Substitutions in a minibinder against the ribonuclease VapC

Target, the bacterial ribonuclease VapC: MKYLVDTNIWLELLLEQDRAEAVRSFLGRCAGPDLALTEFSLYSIGLVITRLGQKALFASFVEDLFIMAGVRRIILEAEHLIRIPDTMSRFQLDFDDAYQYVAAETHDLVLVSFDADFDRTARGRMTPEQALEHLAGG

Starting binder, 67 residues: NHVKHSFPALVLKKGLARYRKVKKRVEETGDPADIRLAERMERIIRYLLRNYFGVTDEEEIQRILAQ

Predicted structure:
């Protein structure tokens, strides 16, 4: 695993938003097992997509990521979850962002996100464009 | 009949690579779970080829799957 892909990246792709092409380009350069998402992100995606009446899209997303591409799922254990409140305070993150930060820190992953709030953290984040540029160099 | 996929080209590329690894495990071990996984992956690959890429010729499909 190399990249933790944040919820907003997956939603950009799934909802075909303005930056979806950059997301596709980045994901296209990665082997599936080098990509990860948290169970927290998966739950959030499921709520958004099904509330929009797109149950079949959520089902195909699960097949596409886990059956076809082999993308990894991350569940934080209790010993890592207890670091979330301190992370929220240290970097002024909400719970959702702090969960993702702790997951990236625990597994030594590059966080890929559109959320600039991660820029004030010790690990930072990359946009899809930045991650793609990094892959071209590596 | 059309199941929506938001990134079919990406899924097909990664899926073919993974499918070939699963088929190799089936040949080496005969694991029933891998047999079922390979069958499911093949159905998805065929669906994507037909519905997003216009590939319906069985000989061409077999060549793609066998690579």
């Amino acid at each position: 695993m190399k990249y933790l892909v944040d919820t907003n990246i997956w939603l950009e792709l799934l909802l075909e938003q303005d930056r979806a092409e950059a997301v596709r380009s980045f994901l296209g350069r990665c082997a599936g097992p080098d990509l990860a998402l948290t169970e927290f992100s998966l739950y959030s995606i499921g709520l958004v997509i099904t509330r929009l009446g797109q149950k079949a899209l959520f089902a195909s997303f699960v097949e596409d990521l886990f059956i076809m591409a082999g993308v990894r799922r991350i569940i934080l254990e209790a010993e890592h979850l207890i670091r979330i409140p301190d992370t929220m305070s240290r970097f002024q993150l909400d719970f959702d962002d702090a969960y993702q930060y702790v997951a990236a820190e625990t597994h030594d992953l590059v966080l890929v996100s559109f959320d600039a709030d991660f820029d004030r953290t010790a690990r930072g984040r990359m946009t899809p464009e930045q991650a793609l540029e990094h892959l071209a160099g590596g | 009949n059309h199941v929506k996929h938001s990134f079919p080209a990406l899924v097909l590329k990664k899926g073919l690579a993974r499918y070939r690894k699963v088929k190799k495990r089936v040949e080496e071990t005969g694991d029933p779970a891998d047999i079922r996984l390979a069958e499911r992956m093949e159905r998805i690959i065929r669906y994507l080829l037909r519905n997003y890429f216009g590939v319906t010729d069985e000989e061409e499909i077999q060549r793609i799957l066998a690579q």

The site is a mostly helical surface of the target. It offers nonpolar side chains (Leu13, Leu14, Leu27, Ile67, Met68, Ala69), an acidic pair (Glu63, Asp64) and accessible backbone near Cys30. The binder meets it with an N-terminal loop and its first two helices.

All structures and binding changes here are computed by a predictive model, not measured. Each variant is compared with the parent, the best design up to that point.

Say we engineer H5R/F7R into the binder. Gain, loss, or no real change in binding?

Prediction: A large loss. In the parent's loop, His5 hydrogen-bonds to target Asp64, and Phe7 nestles among target Leu13, Phe61, Asp64 and Leu65. The variant cannot be placed reliably. A charge in the ring's largely nonpolar niche is a plausible cause, though neither substitution is tested alone.

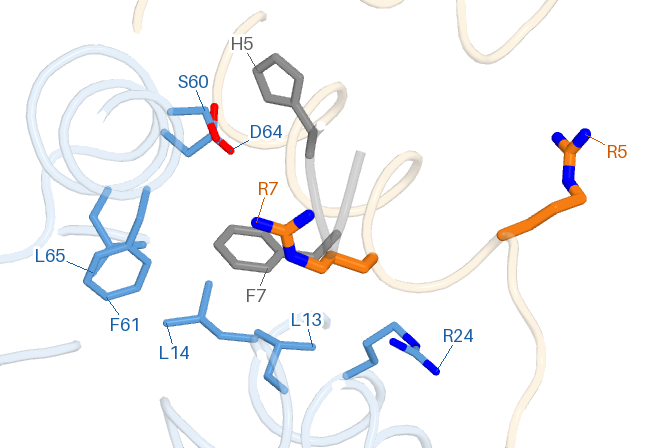
H5R/F7R overlaid on the parent's pose near target Leu13, Phe61 and Asp64, with old side chains gray, new ones orange and target residues blue. Throughout, dashed lines are the polar contacts of just the one model drawn; some don't hold up in repeat predictions, and the text doesn't count them.

Does V11H/R40L make the binder–target association less stable?

Prediction: Yes, much less stable. Val11, in the binder's first helix, rests on target Asp64 and Met68, while Arg40, in the second, forms a salt bridge with target Glu63. No dependable pose emerges. Histidine may be too bulky and polar for valine's place, and leucine cannot pair with an acid.

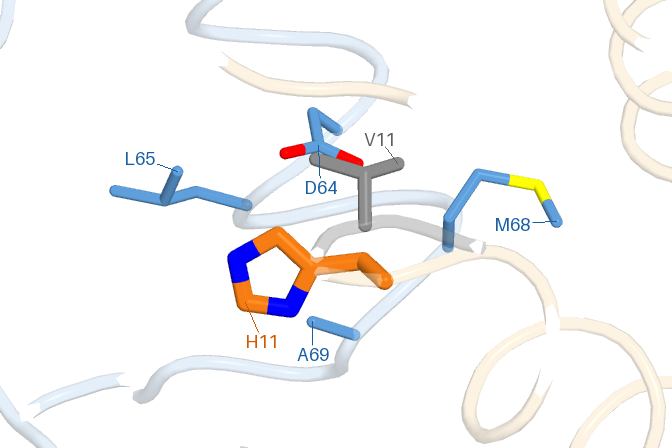
V11H beside target Asp64, Leu65, Met68 and Ala69.

Relative to the parent, would S6D/L10E be expected to raise or lower binding?

Prediction: Lower it sharply. Binder Ser6 hydrogen-bonds to the backbone of target Leu14, and binder Leu10 lies against target Leu27. The variant's position is uncertain, but two carboxylates would probably be costly to bury against these leucines.

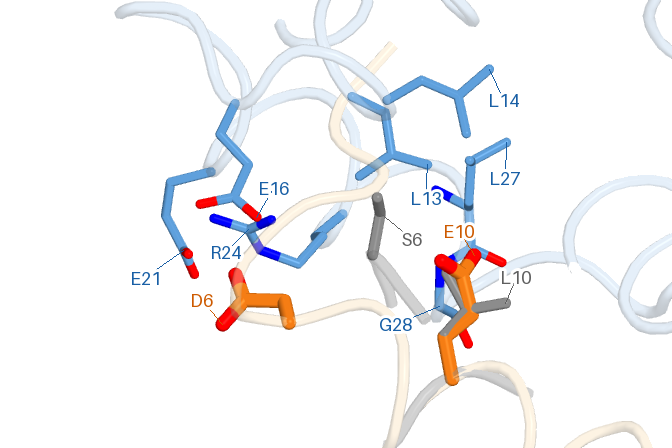
S6D/L10E superimposed on the parent's pose, with target Leu14, Arg24 and Leu27.

If V3M/L37F were made, would you call the result a stronger or weaker binder?

Prediction: Much weaker. Val3 in the binder's loop only grazes target Ser60, and Leu37 in its second helix only brushes target Ile67. Both replacements are larger, and the model finds no convincing complex. Such slight original contacts do not explain the drop.

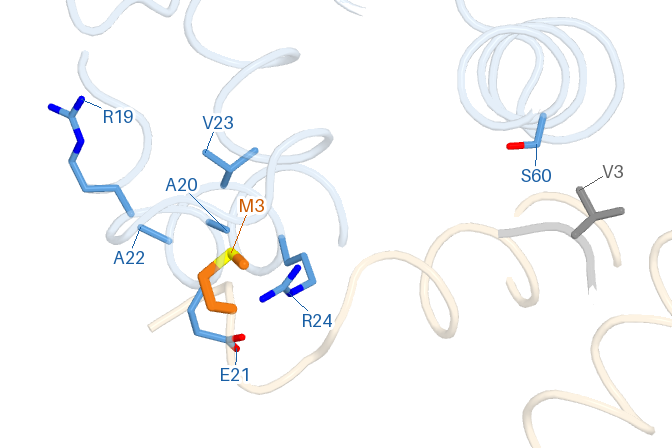
V3M laid onto the parent's pose, with target Glu21, Arg24 and Ser60.

Does the V11A/K14Q variant gain or lose affinity compared with the parent?

Prediction: It loses affinity. Alanine offers less surface than binder Val11 for covering target Met68. Glutamine is shorter than binder Lys14, which hydrogen-bonds to the backbone of target Leu27 and Cys30, and has no charge. Either could matter, but the pose is too uncertain to tell.

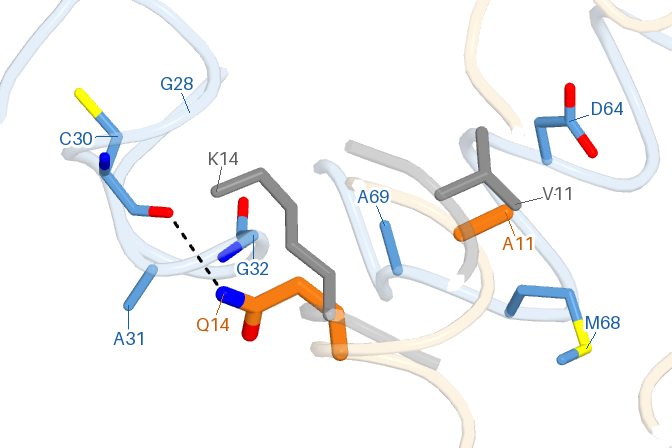
V11A/K14Q with target Cys30, Asp64, Met68 and Ala69.

How does H5L/S6Y stack up against the parent on binding?

Prediction: Far behind it. Leucine cannot reproduce the hydrogen bond from binder His5 to target Asp64. Tyrosine puts a large ring where the small Ser6 fits against target Leu14, which may crowd the loop. The model settles on no clear arrangement.

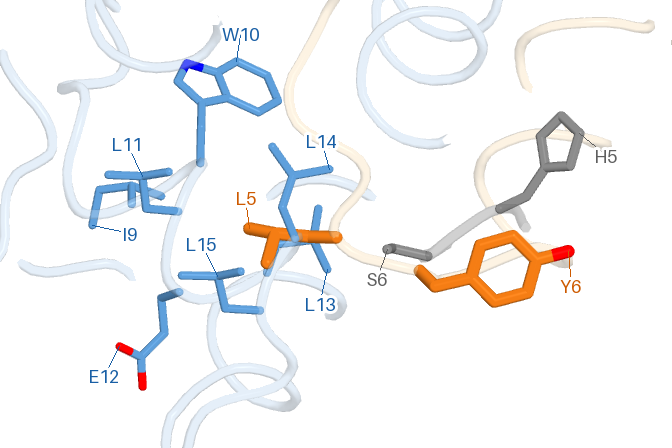
H5L/S6Y overlaid on the parent's pose, with target residues Ile9 through Leu15.

Suppose the binder carries K4H/M41F. Gain, loss, or no real change in binding?

Prediction: A large loss. Lys4 in the binder's loop hydrogen-bonds to target Gln54, and Met41 in the second helix leans on target Met68. Histidine has less reach than lysine, and a rigid phenyl ring may fit poorly where methionine can bend. Without a trustworthy pose, both explanations are tentative.

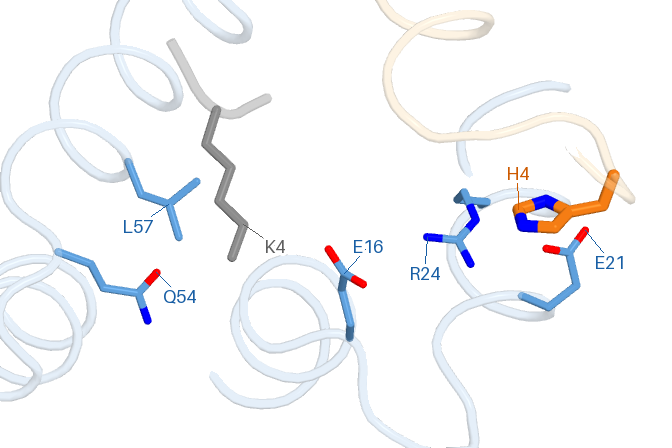
K4H superimposed on the parent's pose, with target Gln54 and Leu57.

Does H5Y/F7I destabilize the association?

Prediction: Yes, greatly. Isoleucine keeps binder position 7 nonpolar but may not span target Leu13, Phe61 and Leu65 as phenylalanine does. Tyrosine may also disturb the hydrogen bond His5 makes with target Asp64. The variant has no well-defined placement to separate these possibilities.

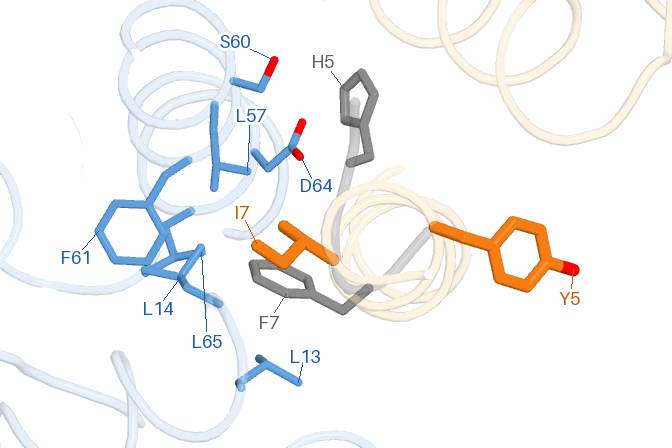
H5Y/F7I among target Leu13, Ser60, Phe61, Asp64 and Leu65.

Would K14F/M41I be expected to raise or lower binding relative to the parent?

Prediction: Raise it, most likely. Binder Phe14 gives up lysine's backbone hydrogen bonds and lies against target Gly32 and Ala69, small residues that leave room for a flat ring. Ile41 keeps methionine's contact with target Met68, and binder Arg18 adds a hydrogen bond to the backbone of target Phe66. The credit cannot be divided, and both substitutions enter the new parent.

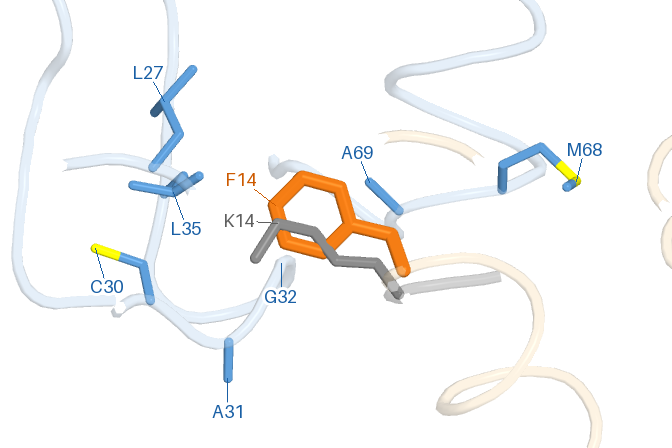
K14F near target Cys30, Ala31, Gly32 and Ala69.

With S6P/L10I, would you call the binder stronger or weaker?

Prediction: Much stronger. Ser6 had touched and hydrogen-bonded to target Leu14; Pro6 sits on target Leu13, and its backbone accepts a hydrogen bond from target Arg24. Ile10 reaches target Arg24 and Gly28 as well as Leu27, which Leu10 already covered. Proline may stiffen the loop while isoleucine fits more snugly against the target helix.

The rest of the binder adjusts too. Phe7 trades target Phe61 and Leu65 for Leu27, Phe14 adds target Ala31, Ile44 adds target Ile67, and Lys4 loses a backbone hydrogen bond to target Ser60. This variant becomes the parent.

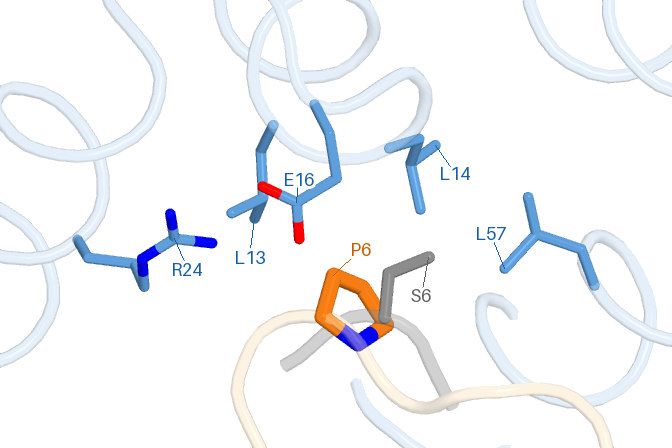
S6P with target Leu13, Leu14 and Arg24.

Does K13Q/G15L gain or lose affinity compared with the parent?

Prediction: It loses a great deal. Lys13, in the binder's first helix, now hydrogen-bonds to the backbone of target Gly28 and Cys30, and the shorter, neutral glutamine may do this less well. Binder Gly15 just skims target Met68, so leucine could crowd that spot. The modelled pose is too doubtful to confirm either idea.

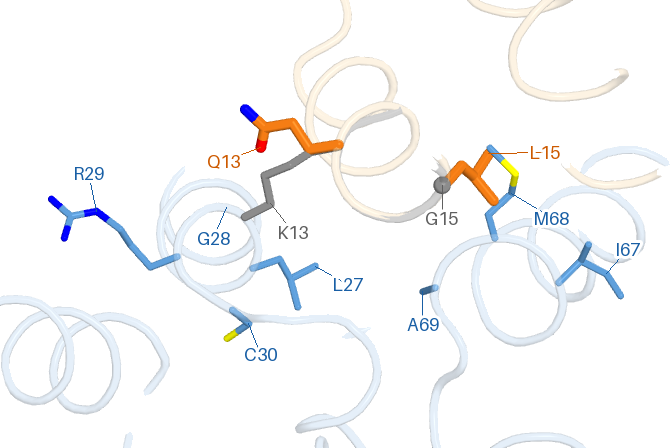
K13Q/G15L laid onto the parent's pose, with target Gly28, Cys30 and Met68.

How does K13F/F14N compare with the parent on binding?

Prediction: Far behind it. Binder Phe13 cannot donate lysine's hydrogen bonds and makes no lasting target contact. Asn14 keeps target Ala69 and hydrogen-bonds to the backbone of Gly32, but loses the ring's packing on Ala31 and Gly32. Gains elsewhere, including a salt bridge from binder Lys4 to target Glu16, evidently do not compensate.

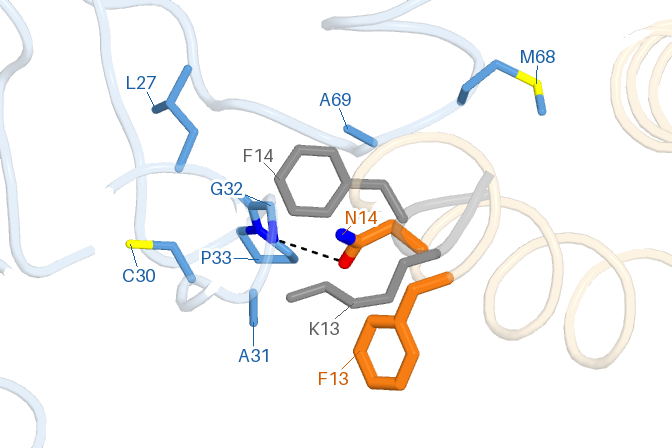
K13F/F14N beside target Cys30, Ala31, Gly32 and Ala69.

Say we introduce I10L/F14A. Gain, loss, or no real change in binding?

Prediction: A large loss. Returned to leucine, binder position 10 touches only target Leu27, giving up Arg24 and Gly28. Binder Ala14 retains target Ala69 but cannot reach Ala31 or Gly32. Although binder Phe7 regains target Phe61, the first helix covers less of the target, which probably drives the decline.

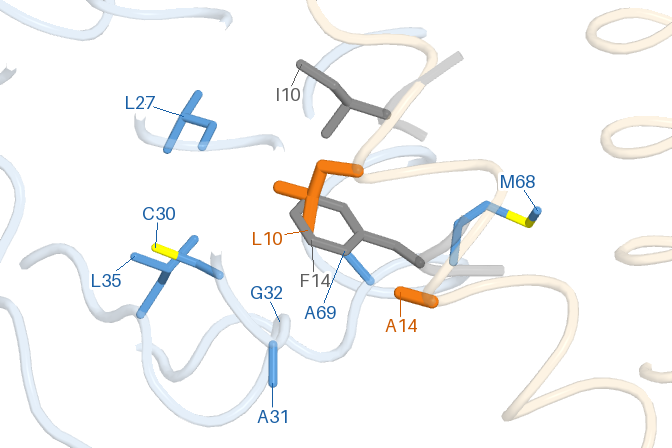
I10L/F14A with target Leu27, Ala31, Gly32 and Ala69.

Does R18A/L48H make the association less stable?

Prediction: Yes, by a wide margin. Arg18, in the binder's first helix, hydrogen-bonds to the backbone of target Phe66 and Ile67 at the end of a helix, where free carbonyls welcome a positive donor. Alanine cannot do this. Histidine also adds polarity where Leu48, in the second helix, lightly meets target Met68. No credible pose is found.

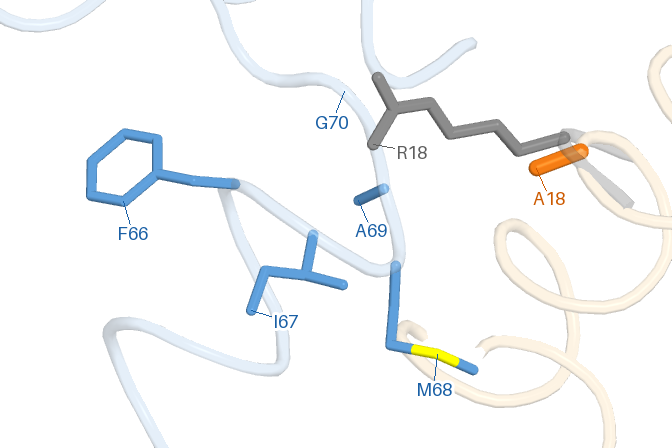
R18A facing target Phe66, Ile67 and Gly70.

Relative to the parent, should R18F/I44H raise or lower binding?

Prediction: Lower it sharply. Phenylalanine has bulk but none of binder Arg18's hydrogen-bond donors. Ile44, in the second helix, covers target Glu63, Ile67 and Met68, a largely greasy patch that histidine may suit poorly. The variant's placement is unresolved, and either change could be responsible.

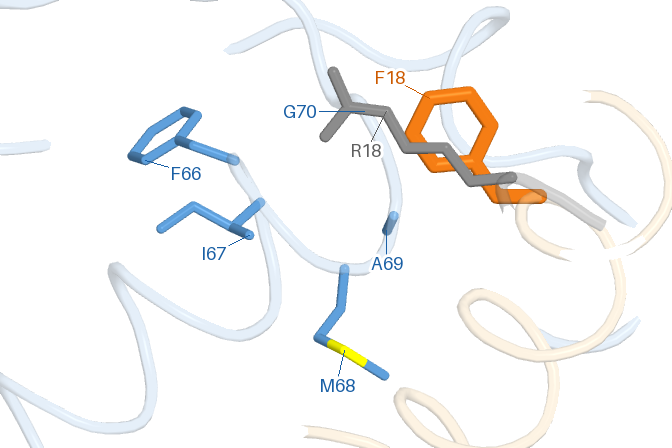
R18F alongside target residues Phe66 through Gly70.

If R40F/I44Y were made, would the result be a stronger or weaker binder?

Prediction: Neither; comparable to before. Binder Phe40 loses arginine's salt bridge to target Glu63 but lies against both Glu63 and Ile67. Binder Tyr44 keeps target Met68 and exchanges isoleucine's contacts with Glu63 and Ile67 for packing and a hydrogen bond at Asp64. Gains and losses seem to cancel, so the salt bridge looks dispensable in this pairing. The parent is retained.

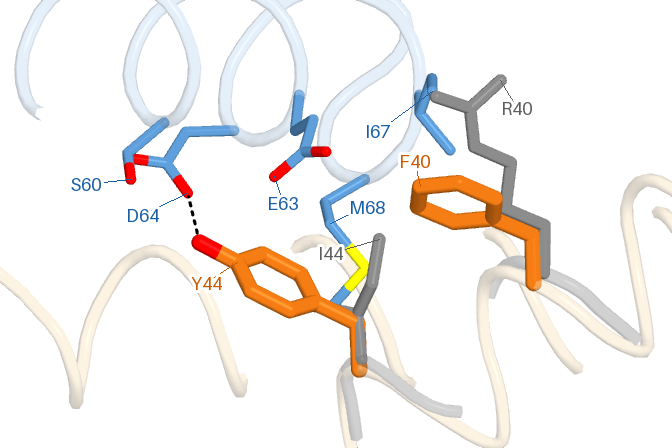
R40F/I44Y over target Glu63, Asp64, Ile67 and Met68.

Does the P6E/R18N variant gain or lose affinity for the target?

Prediction: It loses heavily. Glutamate replaces binder Pro6 with a flexible, charged residue next to target Leu13. Asparagine can donate hydrogen bonds but is probably too short to reach the target carbonyls that binder Arg18 holds. The model cannot seat this variant with any certainty.

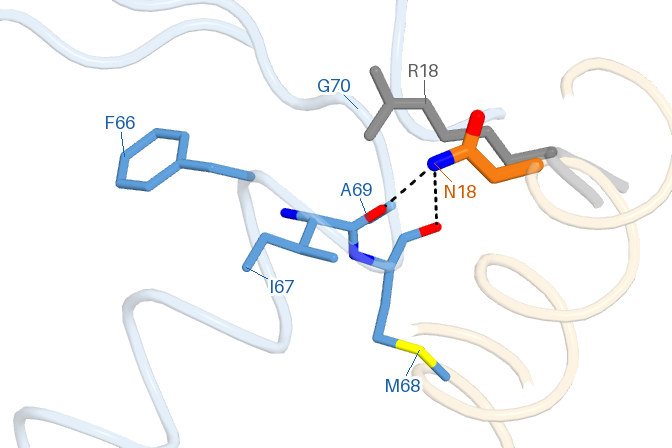
R18N near target Phe66, Ile67 and Gly70.

How does H5R/K13R stack up against the parent on binding?

Prediction: Ahead of it. Binder His5 hydrogen-bonded only to target Asp64, whereas Arg5 forms salt bridges with both Glu63 and Asp64 and rests on Ser60. Binder Arg13 keeps lysine's hydrogen bonds to the backbone of target Gly28 and Cys30 and adds one to Leu27. Arginine's broad, charged tip seems to suit both sites, and both substitutions are carried forward. This casts suspicion on F7R in the earlier H5R/F7R variant, although the parent there was different.

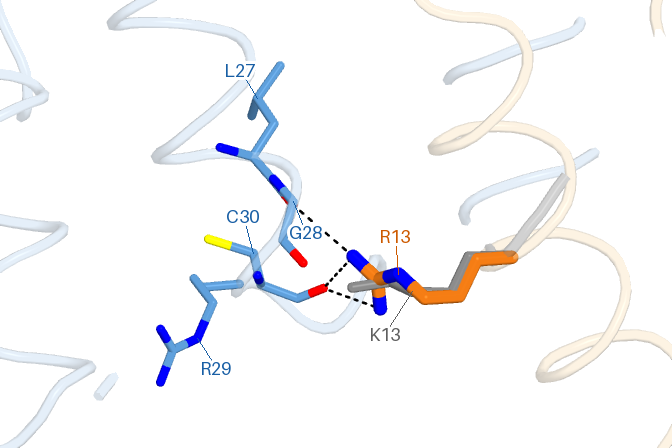
K13R with target Leu27, Gly28, Arg29 and Cys30.

Suppose we make R5I/I41V. Gain, loss, or no real change in binding?

Prediction: A large loss. Binder Ile5 forfeits both salt bridges and makes only glancing contact with target Leu57, Ser60 and Asp64. Val41 still meets target Met68, so the lost charge pairing is the likelier cause. Other contacts shift too: binder His2 picks up a hydrogen bond to target Asp64, while binder Phe7 loses target Leu27 and Ile44 loses target Ile67.

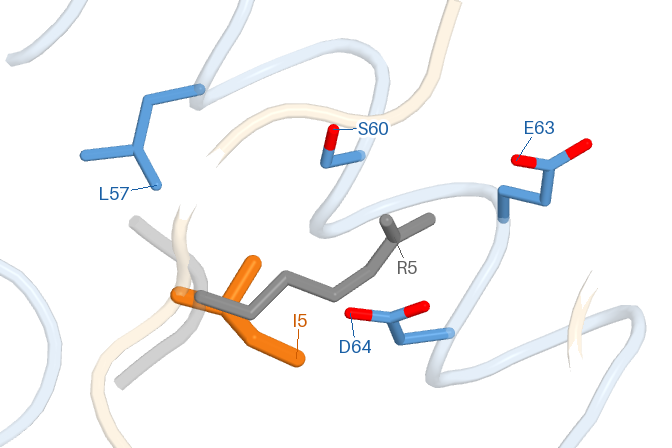
R5I beside target Leu57, Ser60, Glu63 and Asp64.

The best design overall carries H5R/S6P/L10I/K13R/K14F/M41I. It is predicted to bind far better than the starting binder, with a confidently modelled interface.

Final binder: NHVKRPFPAIVLRFGLARYRKVKKRVEETGDPADIRLAERIERIIRYLLRNYFGVTDEEEIQRILAQ

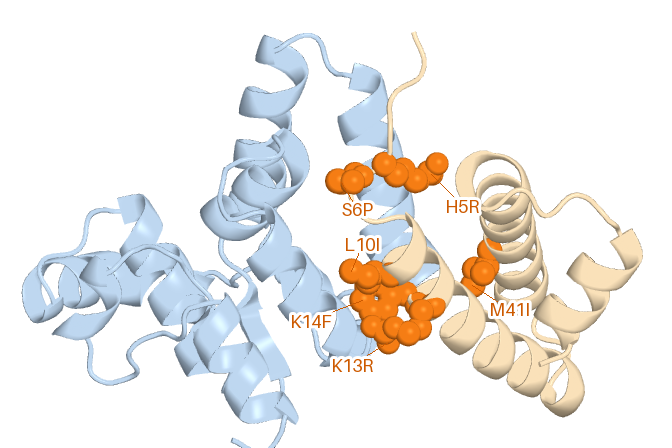
The final complex, with the target pale blue, the binder pale orange and side chains that differ from the start as orange spheres.

Since substitutions come in pairs, preferences at single positions are inferences. Across the nonpolar parts of the site, the predictions favor close-fitting hydrophobic side chains. These are binder Pro6 and Phe7 by target Leu13, Ile10 across target Arg24, Leu27 and Gly28, and Phe14 over target Ala31, Gly32 and Ala69. Binder Val11, Ile41 and Ile44 surround target Met68.

The predictions also favor long, positive hydrogen-bond donors at three places: binder Arg5 for target Glu63 and Asp64, Arg13 for the backbone of target Leu27, Gly28 and Cys30, and Arg18 for the backbone of target Phe66 and Ile67. Binder positions 40 and 44 have some latitude, accepting phenylalanine and tyrosine together.

What the predictions disfavor in the binder is charge at positions 6, 7 and 10, small side chains in place of Phe14, histidine near target Met68, and short or nonpolar replacements for Arg5, Arg13 and Arg18.